Sequence variants of a minibinder against L-rhamnose mutarotase

The target was L-rhamnose mutarotase from Actinomycetota, an enzyme that interconverts the alpha and beta forms of L-rhamnose.

Target sequence: MQRICFLMTVIEGREKEYQRRHDEIWPELVAALRDAGVRNYSLFRRGTTVIAYAECEPDAATAFGKVGATEVNARWSAWFQDVLAEHLGPDGGLIEAAEVWHMD

The site was a helical surface rich in alanine and glycine, bordered by loops. A 94-residue minibinder lay against it, mainly through its first helix.

Starting binder: SKEEEKLELLIAKYLLRGILRYFRVTLKRAKEDEKEAEEKLKKIRKALKKVIKKHPQLKEKQKKKMKEVVKELAKENPEMKEKYEKYYDWVLSD

The two are predicted to dock like this:
Amino acid sequence: MQRICFLMTVIEGREKEYQRRHDEIWPELVAALRDAGVRNYSLFRRGTTVIAYAECEPDAATAFGKVGATEVNARWSAWFQDVLAEHLGPDGGLIEAAEVWHMD
Amino acid sequence: SKEEEKLELLIAKYLLRGILRYFRVTLKRAKEDEKEAEEKLKKIRKALKKVIKKHPQLKEKQKKKMKEVVKELAKENPEMKEKYEKYYDWVLSD
């Protein structure tokens, strides 16, 4: 199991739409996330900054890699592109924050 | 319609980006479990062929990106170079 924290940016002015589309998140996308090994997945927003937290099995690269290779995730990404600004680093990976401290 | 074609192409590009990342992860873990890696590469190959059949114009750029992944990983793990190259050849084969 790996904890991961990563950052995304909402397109300025689209913050309410970001919330609305997550309120109506596709059940098939949630199923793909669970099947890929993503759990305890939370999204936090302050202004246009989104902070994502998840717990992944066996690790985050494997779990998010698997969901990323699904057709439903590709359809969601295309659907979501007019709300989300740049969300990947130069290598195409997630923009991760380092874990500084942890307590159960 | 033209809007539908643009959407399907965009979806294909997102899917190819995801396939590329999963290919990278799968190769990174291949030394630890070759059987599991080969099972995942079979799924990657199937998904890749489906997308490329619908959008053949995307094939060469995707092959180039996947070749760069192989080069990067072979630099990190030179002992796996031949295996990574065989996986690449097979995944991209007809």
């Amino acid at each position: 199991m790996q904890r991961i924290c990563f950052l995304m940016t909402v397109i300025e002015g689209r913050e309410k739409e970001y919330q609305r589309r997550h309120d109506e998140i596709w059940p098939e996308l949630v199923a793909a996330l669970r099947d890929a090994g993503v759990r305890n997945y939370s999204l936090f927003r302050r202004g246009t900054t989104v902070i994502a937290y998840a717990e992944c099995e066996p690790d985050a690269a494997t779990a998010f890699g698997k969901v990323g290779a699904t057709e439903v995730n590709a359809r969601w990404s295309a659907w979501f592109q007019d709300v989300l600004a740049e969300h990947l680093g130069p290598d195409g990976g997630l923009i991760e924050a380092a874990e500084v401290w942890h307590m159960d | 319609s033209k809007e539908e074609e643009k959407l399907e192409l965009l979806i294909a590009k997102y899917l190819l980006r995801g396939i590329l990342r999963y290919f990278r992860v799968t190769l990174k873990r291949a030394k630890e479990d070759e059987k599991e890696a080969e099972e995942k590469l079979k799924k990657i190959r199937k998904a890749l062929k489906k997308v490329i059949k619908k959008h053949p114009q995307l094939k060469e750029k995707q092959k180039k990106k996947m070749k760069e992944v192989v080069k990067e990983l072979a630099k990190e793990n030179p002992e796996m170079k031949e295996k990574y190259e065989k996986y690449y050849d097979w995944v991209l084969s007809d």

Along that helix, binder L10, I11, Y14 and L15 covered the target from A69 to Q81, while Y22 and V25 covered A61 to A69. Binder R17 and R21 reached the target loop running from H87 to G92. At the ends, binder E8 and R29 formed salt bridges with target R75 and D59, respectively. All structures and binding outcomes here were predicted by a model, not measured.

Each step was compared with the working design, the best sequence up to that point. Mutations always refer to the binder.

Step 1. Y14M+G18A+R24Y was computed to bind much more weakly. Binder Y14 had rested on target A74, S77 and A78, G18 had grazed target G65, G68 and A69, and R24 had no lasting partner. The variant could not be placed reliably. A methyl group at position 18 may have crowded the target, but the three effects could not be separated.

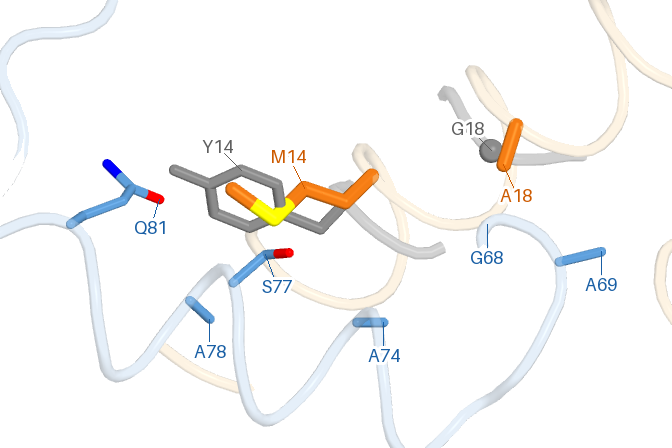
Y14M and G18A, with old side chains gray and new ones orange, near target G68, A69, A74, S77 and A78 in blue. In every panel, a dashed line is a polar contact in that particular model; the text counts only contacts that most of the models share.

Step 2. With R21S, predicted affinity went down. The arginine had lain against target G92 and hydrogen-bonded to its backbone. Serine only brushed target H87 and L88, and the binder sat differently, suggesting that it was too short to hold this loop.

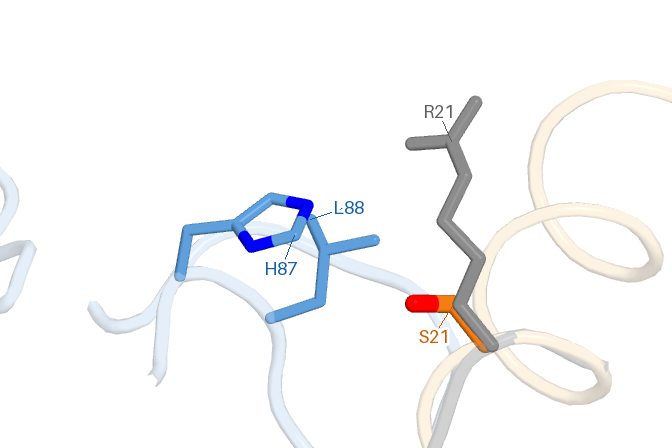
R21S near target H87 and L88, with the old binder overlaid on the new pose.

Step 3. The predicted effect of Y22N was much weaker binding. Tyrosine had covered target G65, K66 and A69, and without it the model found no convincing arrangement. A small polar amide probably could not replace a broad ring against this stretch of helix.

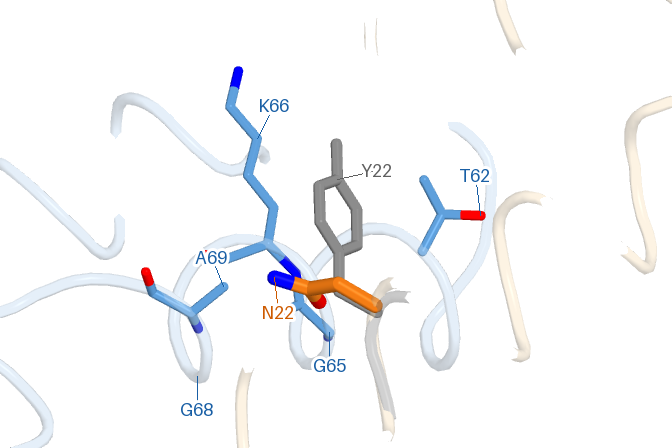
Y22N, overlaid on the earlier pose, near target G65, K66 and A69.

Step 4. The model estimated that L15K diminished binding. Leucine had contacted target A69, T70 and A74, whereas the variant's placement was uncertain. Losing leucine's branched, nonpolar surface may have mattered in this sequence.

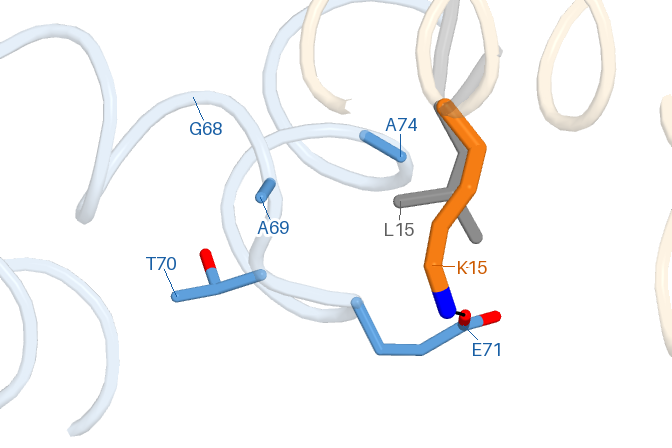
L15K beside target A69, T70, E71 and A74.

Step 5. For I11N+I19V+K40R, predicted binding deteriorated. Binder I11 had sat against target A74 and R75, while I19 and K40 had only skimmed target A69 and T62, respectively. No dependable complex emerged. Losing the hydrophobic contact at position 11 was a plausible cause, though it was not tested alone.

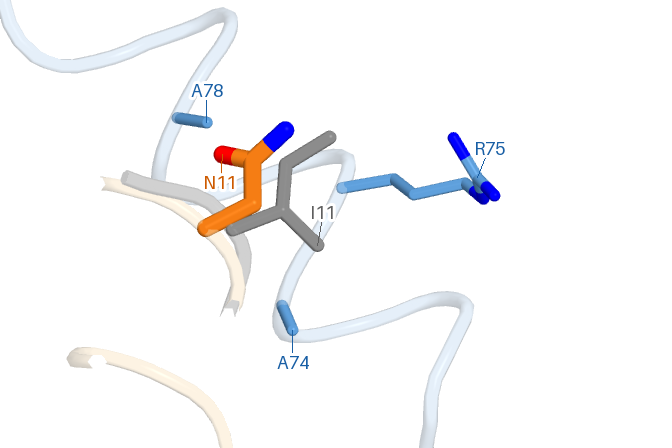
I11N, overlaid on the earlier pose, near target A74, R75 and A78.

Step 6. With G18H included, the binder was expected to fall far short of the working design. Glycine had lain close to target G65, G68 and A69, and the histidine variant had no well-defined placement. Glycine lets helices approach closely, so there was probably little room for a ring. The starting sequence remained the working design.

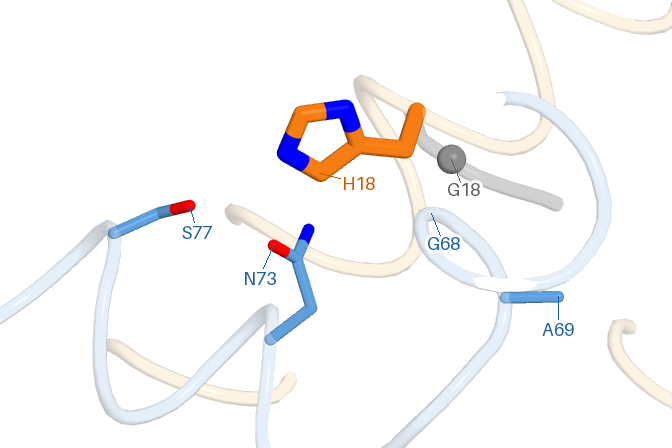
G18H facing target G68, A69, N73 and S77.

Step 7. R21F was computed to bind much more tightly. Phenylalanine gave up arginine's hydrogen bond to target G92 but nestled among target A61, G65, D91, G92 and G93. Binder R17 also gained a salt bridge with target E86. Glycines leave the backbone exposed, which likely offered a good seat for a flat ring. R21F was carried forward.

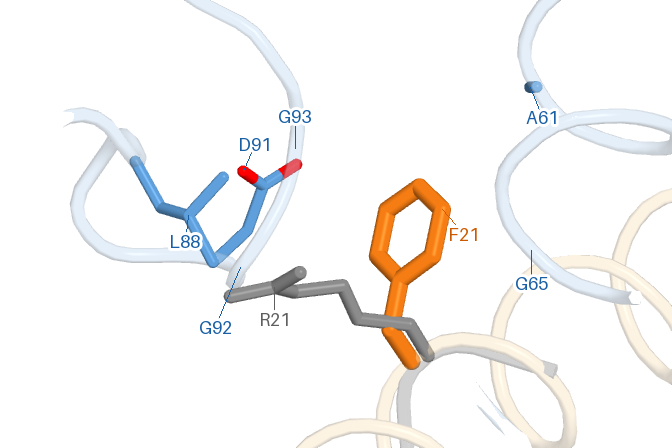
R21F among target A61, G65, D91, G92 and G93.

Step 8. With I11Y+Y14F+Y22F, predicted affinity dropped sharply. Binder I11 and Y14 had shared the patch around target A74, and Y22 had covered target G65, K66 and A69. The new contacts could not be trusted. Extra bulk at position 11 may have interfered, but the two deleted hydroxyls could not be ruled out.

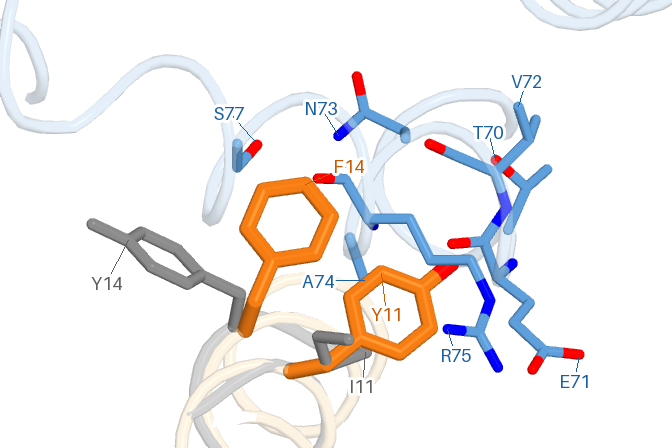
Y14F and I11Y, overlaid on the earlier pose, near target E71, A74, R75 and S77.

Step 9. The modelled effect of Y14I was stronger binding. Isoleucine met the same target residues as tyrosine, A74, S77 and A78, while binder R17 lost its salt bridge with target E86. A compact nonpolar group may have fitted better, though the contacts alone did not explain the gain. Y14I joined R21F in the working design.

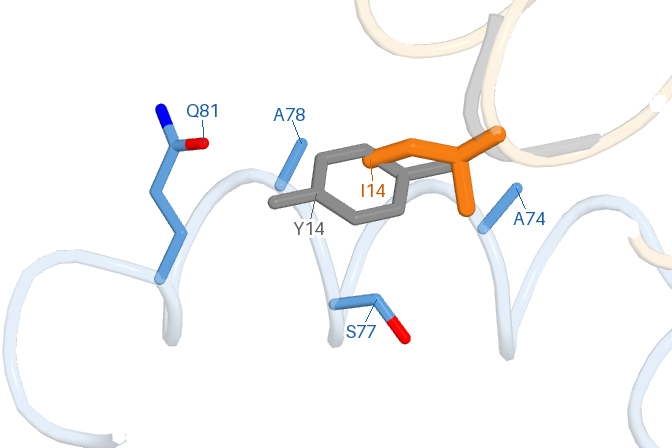
Y14I against target A74, S77, A78 and Q81.

Step 10. The model estimated that I11F greatly diminished binding. Phenylalanine still touched target A74 and R75, as isoleucine had, so no lost partner accounted for the drop. The ring may have been a poor shape for this spot, despite being hydrophobic.

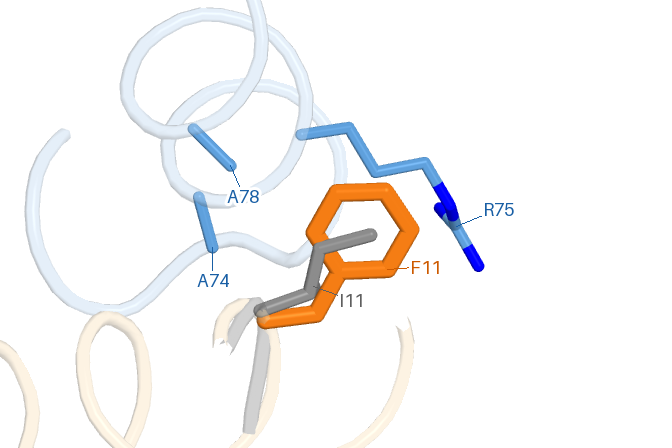
I11F beside target A74, R75 and A78.

Step 11. For L15R+Y22W+R29T, predicted binding deteriorated severely. Binder position 15 let go of target A69, T70 and E71, and position 29 lost its salt bridge to target D59. The ring at 22 left target G65, K66 and A69 for E86, L88, G89 and P90, hydrogen-bonding to the L88 backbone. Binder V25 and K50 also parted from target T62 and E71, respectively. This broad rearrangement could not be assigned to one mutation.

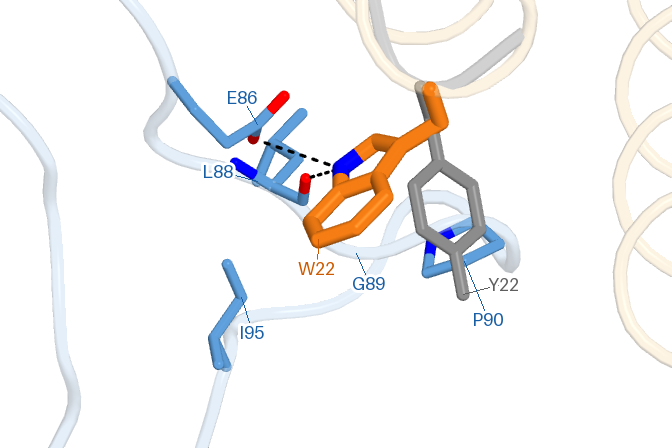
Y22W near target E86, L88, G89 and P90, with the old binder overlaid on the new pose.

Step 12. Carrying I11W+I19Y+R29N, the binder was expected to underperform the working design by a wide margin. Binder I11 had contacted target A74 and R75, I19 had leaned on target A69, and R29 had paired with target D59. The model could not settle on a complex. Either larger ring, or the lost charge pair, might have contributed.

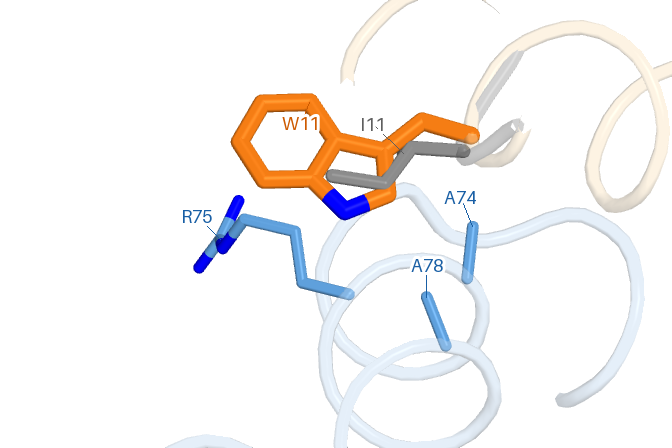
I11W near target A74, R75 and A78.

Step 13. L15Q+K40F+K43E was computed to bind more tightly. Glutamine kept leucine's contacts with target A69, T70 and E71, reached A74, and hydrogen-bonded to the A69 backbone. On the binder's second helix, F40 lay against target T62 and K66, where lysine had only grazed T62. K43E removed a positive charge near target K66, though the glutamate made little contact. Any of these could have helped, and all three entered the working design, in which binder R17 also gained contact with target L88.

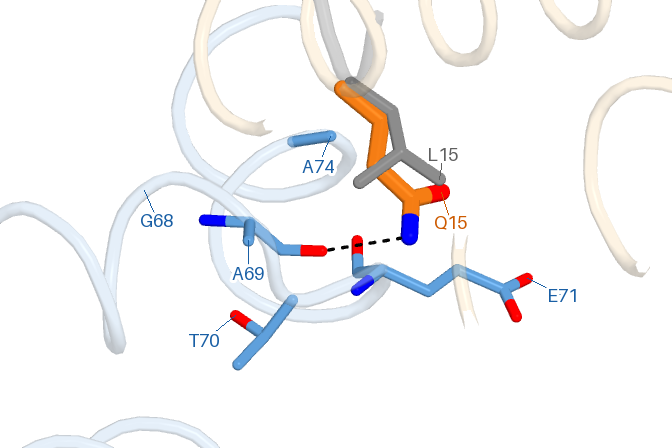
L15Q beside target A69, T70, E71 and A74.

Step 14. With I19Y, predicted affinity fell steeply. Tyrosine kept isoleucine's contact with target A69, but binder Q15 lost its backbone hydrogen bond and its packing against target A69 and T70. The larger side chain apparently disturbed its neighbour one helical turn away.

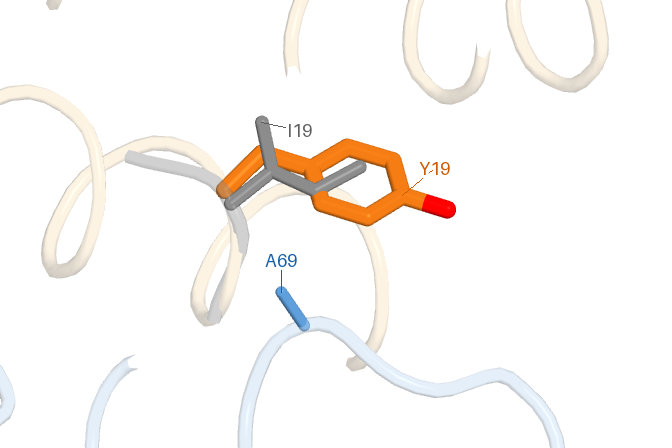
I19Y next to target A69.

Step 15. The predicted effect of Q15R was binding neither clearly stronger nor weaker. Arginine preserved the hydrogen bond to the target A69 backbone and the contacts with T70, E71 and A74. Its packing against A69 lapsed, as did that of binder R17 against target L88. Either long hydrogen-bond donor seemed adequate here, and the working design kept Q15.

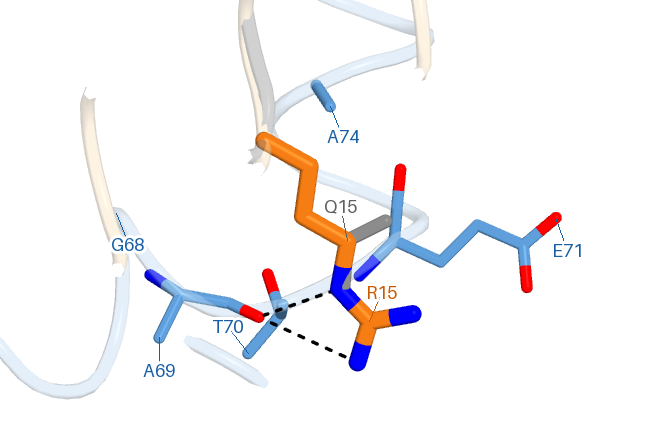
Q15R beside target A69, T70, E71 and A74.

Step 16. The model estimated that R17K+F21Y+E60K left binding about the same. Lysine lost arginine's salt bridge to target E86 and its contact with L88. Tyrosine stayed against target G65 and D91 to G93 but no longer met A61, and binder position 60 had no stable partner either way. This suggested that R17 was dispensable and that either ring could serve at 21. None of the mutations was kept.

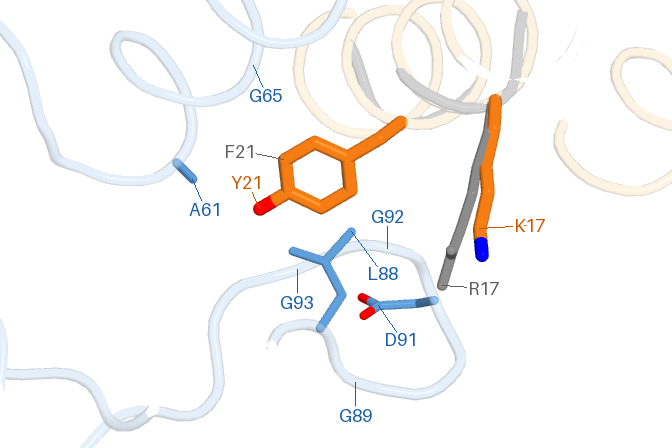
F21Y and R17K near target G65, L88, D91, G92 and G93.

Step 17. For L7E+R17K+A47L, predicted binding persisted essentially unchanged. Binder position 7 lost a faint contact with target A78, and K17 again engaged neither target E86 nor L88. L47 pressed against target A69, which alanine had only skimmed, while binder Q15 and F21 lost packing against target A69 and A61, respectively. Gains and losses may have cancelled, or each may have been small. The working design stood.

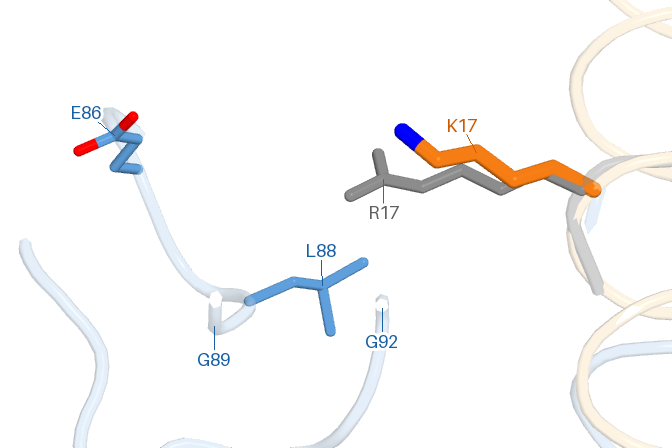
R17K near target E86, L88, G89 and G92.

Step 18. With I14F included, the binder was expected to track the working design closely. Phenylalanine covered target A74, S77 and A78 as isoleucine had, while binder R17 slipped off target L88. A ring was thus tolerated, hinting that the original tyrosine's drawback was its hydroxyl, although the surrounding sequence had changed. I14 was retained.

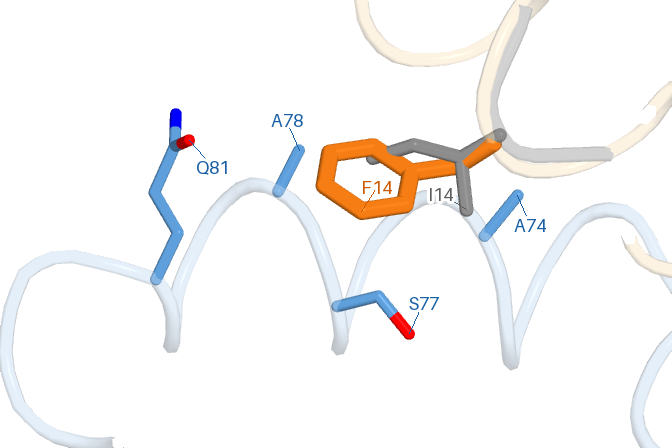
I14F against target A74, S77, A78 and Q81.

The best design overall came from step 13. It carried Y14I+L15Q+R21F+K40F+K43E and was predicted to bind far better than the start, with a confidently modelled interface.

Final binder: SKEEEKLELLIAKIQLRGILFYFRVTLKRAKEDEKEAEEFLKEIRKALKKVIKKHPQLKEKQKKKMKEVVKELAKENPEMKEKYEKYYDWVLSD

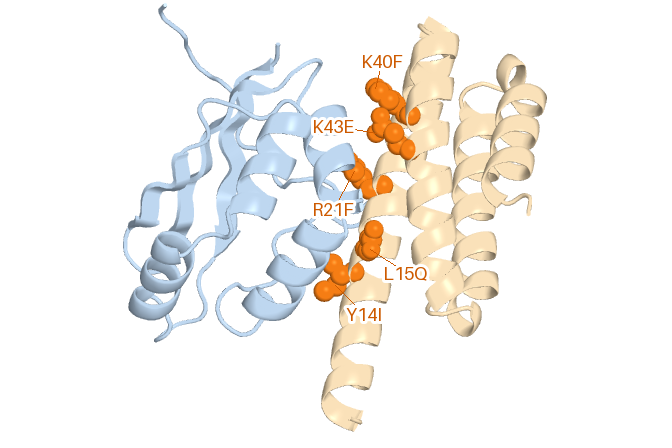
The final complex, with the target pale blue, the binder pale orange and side chains that differ from the start as orange spheres.

Taken together, the predictions favored a binder helix fitted closely to the target's small residues. The clearest preference was an aromatic ring at binder position 21, between target G65 and the D91 to G93 loop. They also favored tyrosine at 22 over target G65, K66 and A69, isoleucine at 11 and 19, isoleucine or phenylalanine at 14, and glycine at 18. Glutamine or arginine at 15 could bond to the target A69 backbone when accompanied by F40 and E43 near target K66. Binder E8 and R29 supplied flanking salt bridges and L10 and V25 added packing, though none was varied alone, while R17 appeared replaceable. The predictions argued against aromatic bulk at 11 or 19, histidine at 18, short polar side chains at 21 or 22 and, at least in the starting sequence, lysine at 15.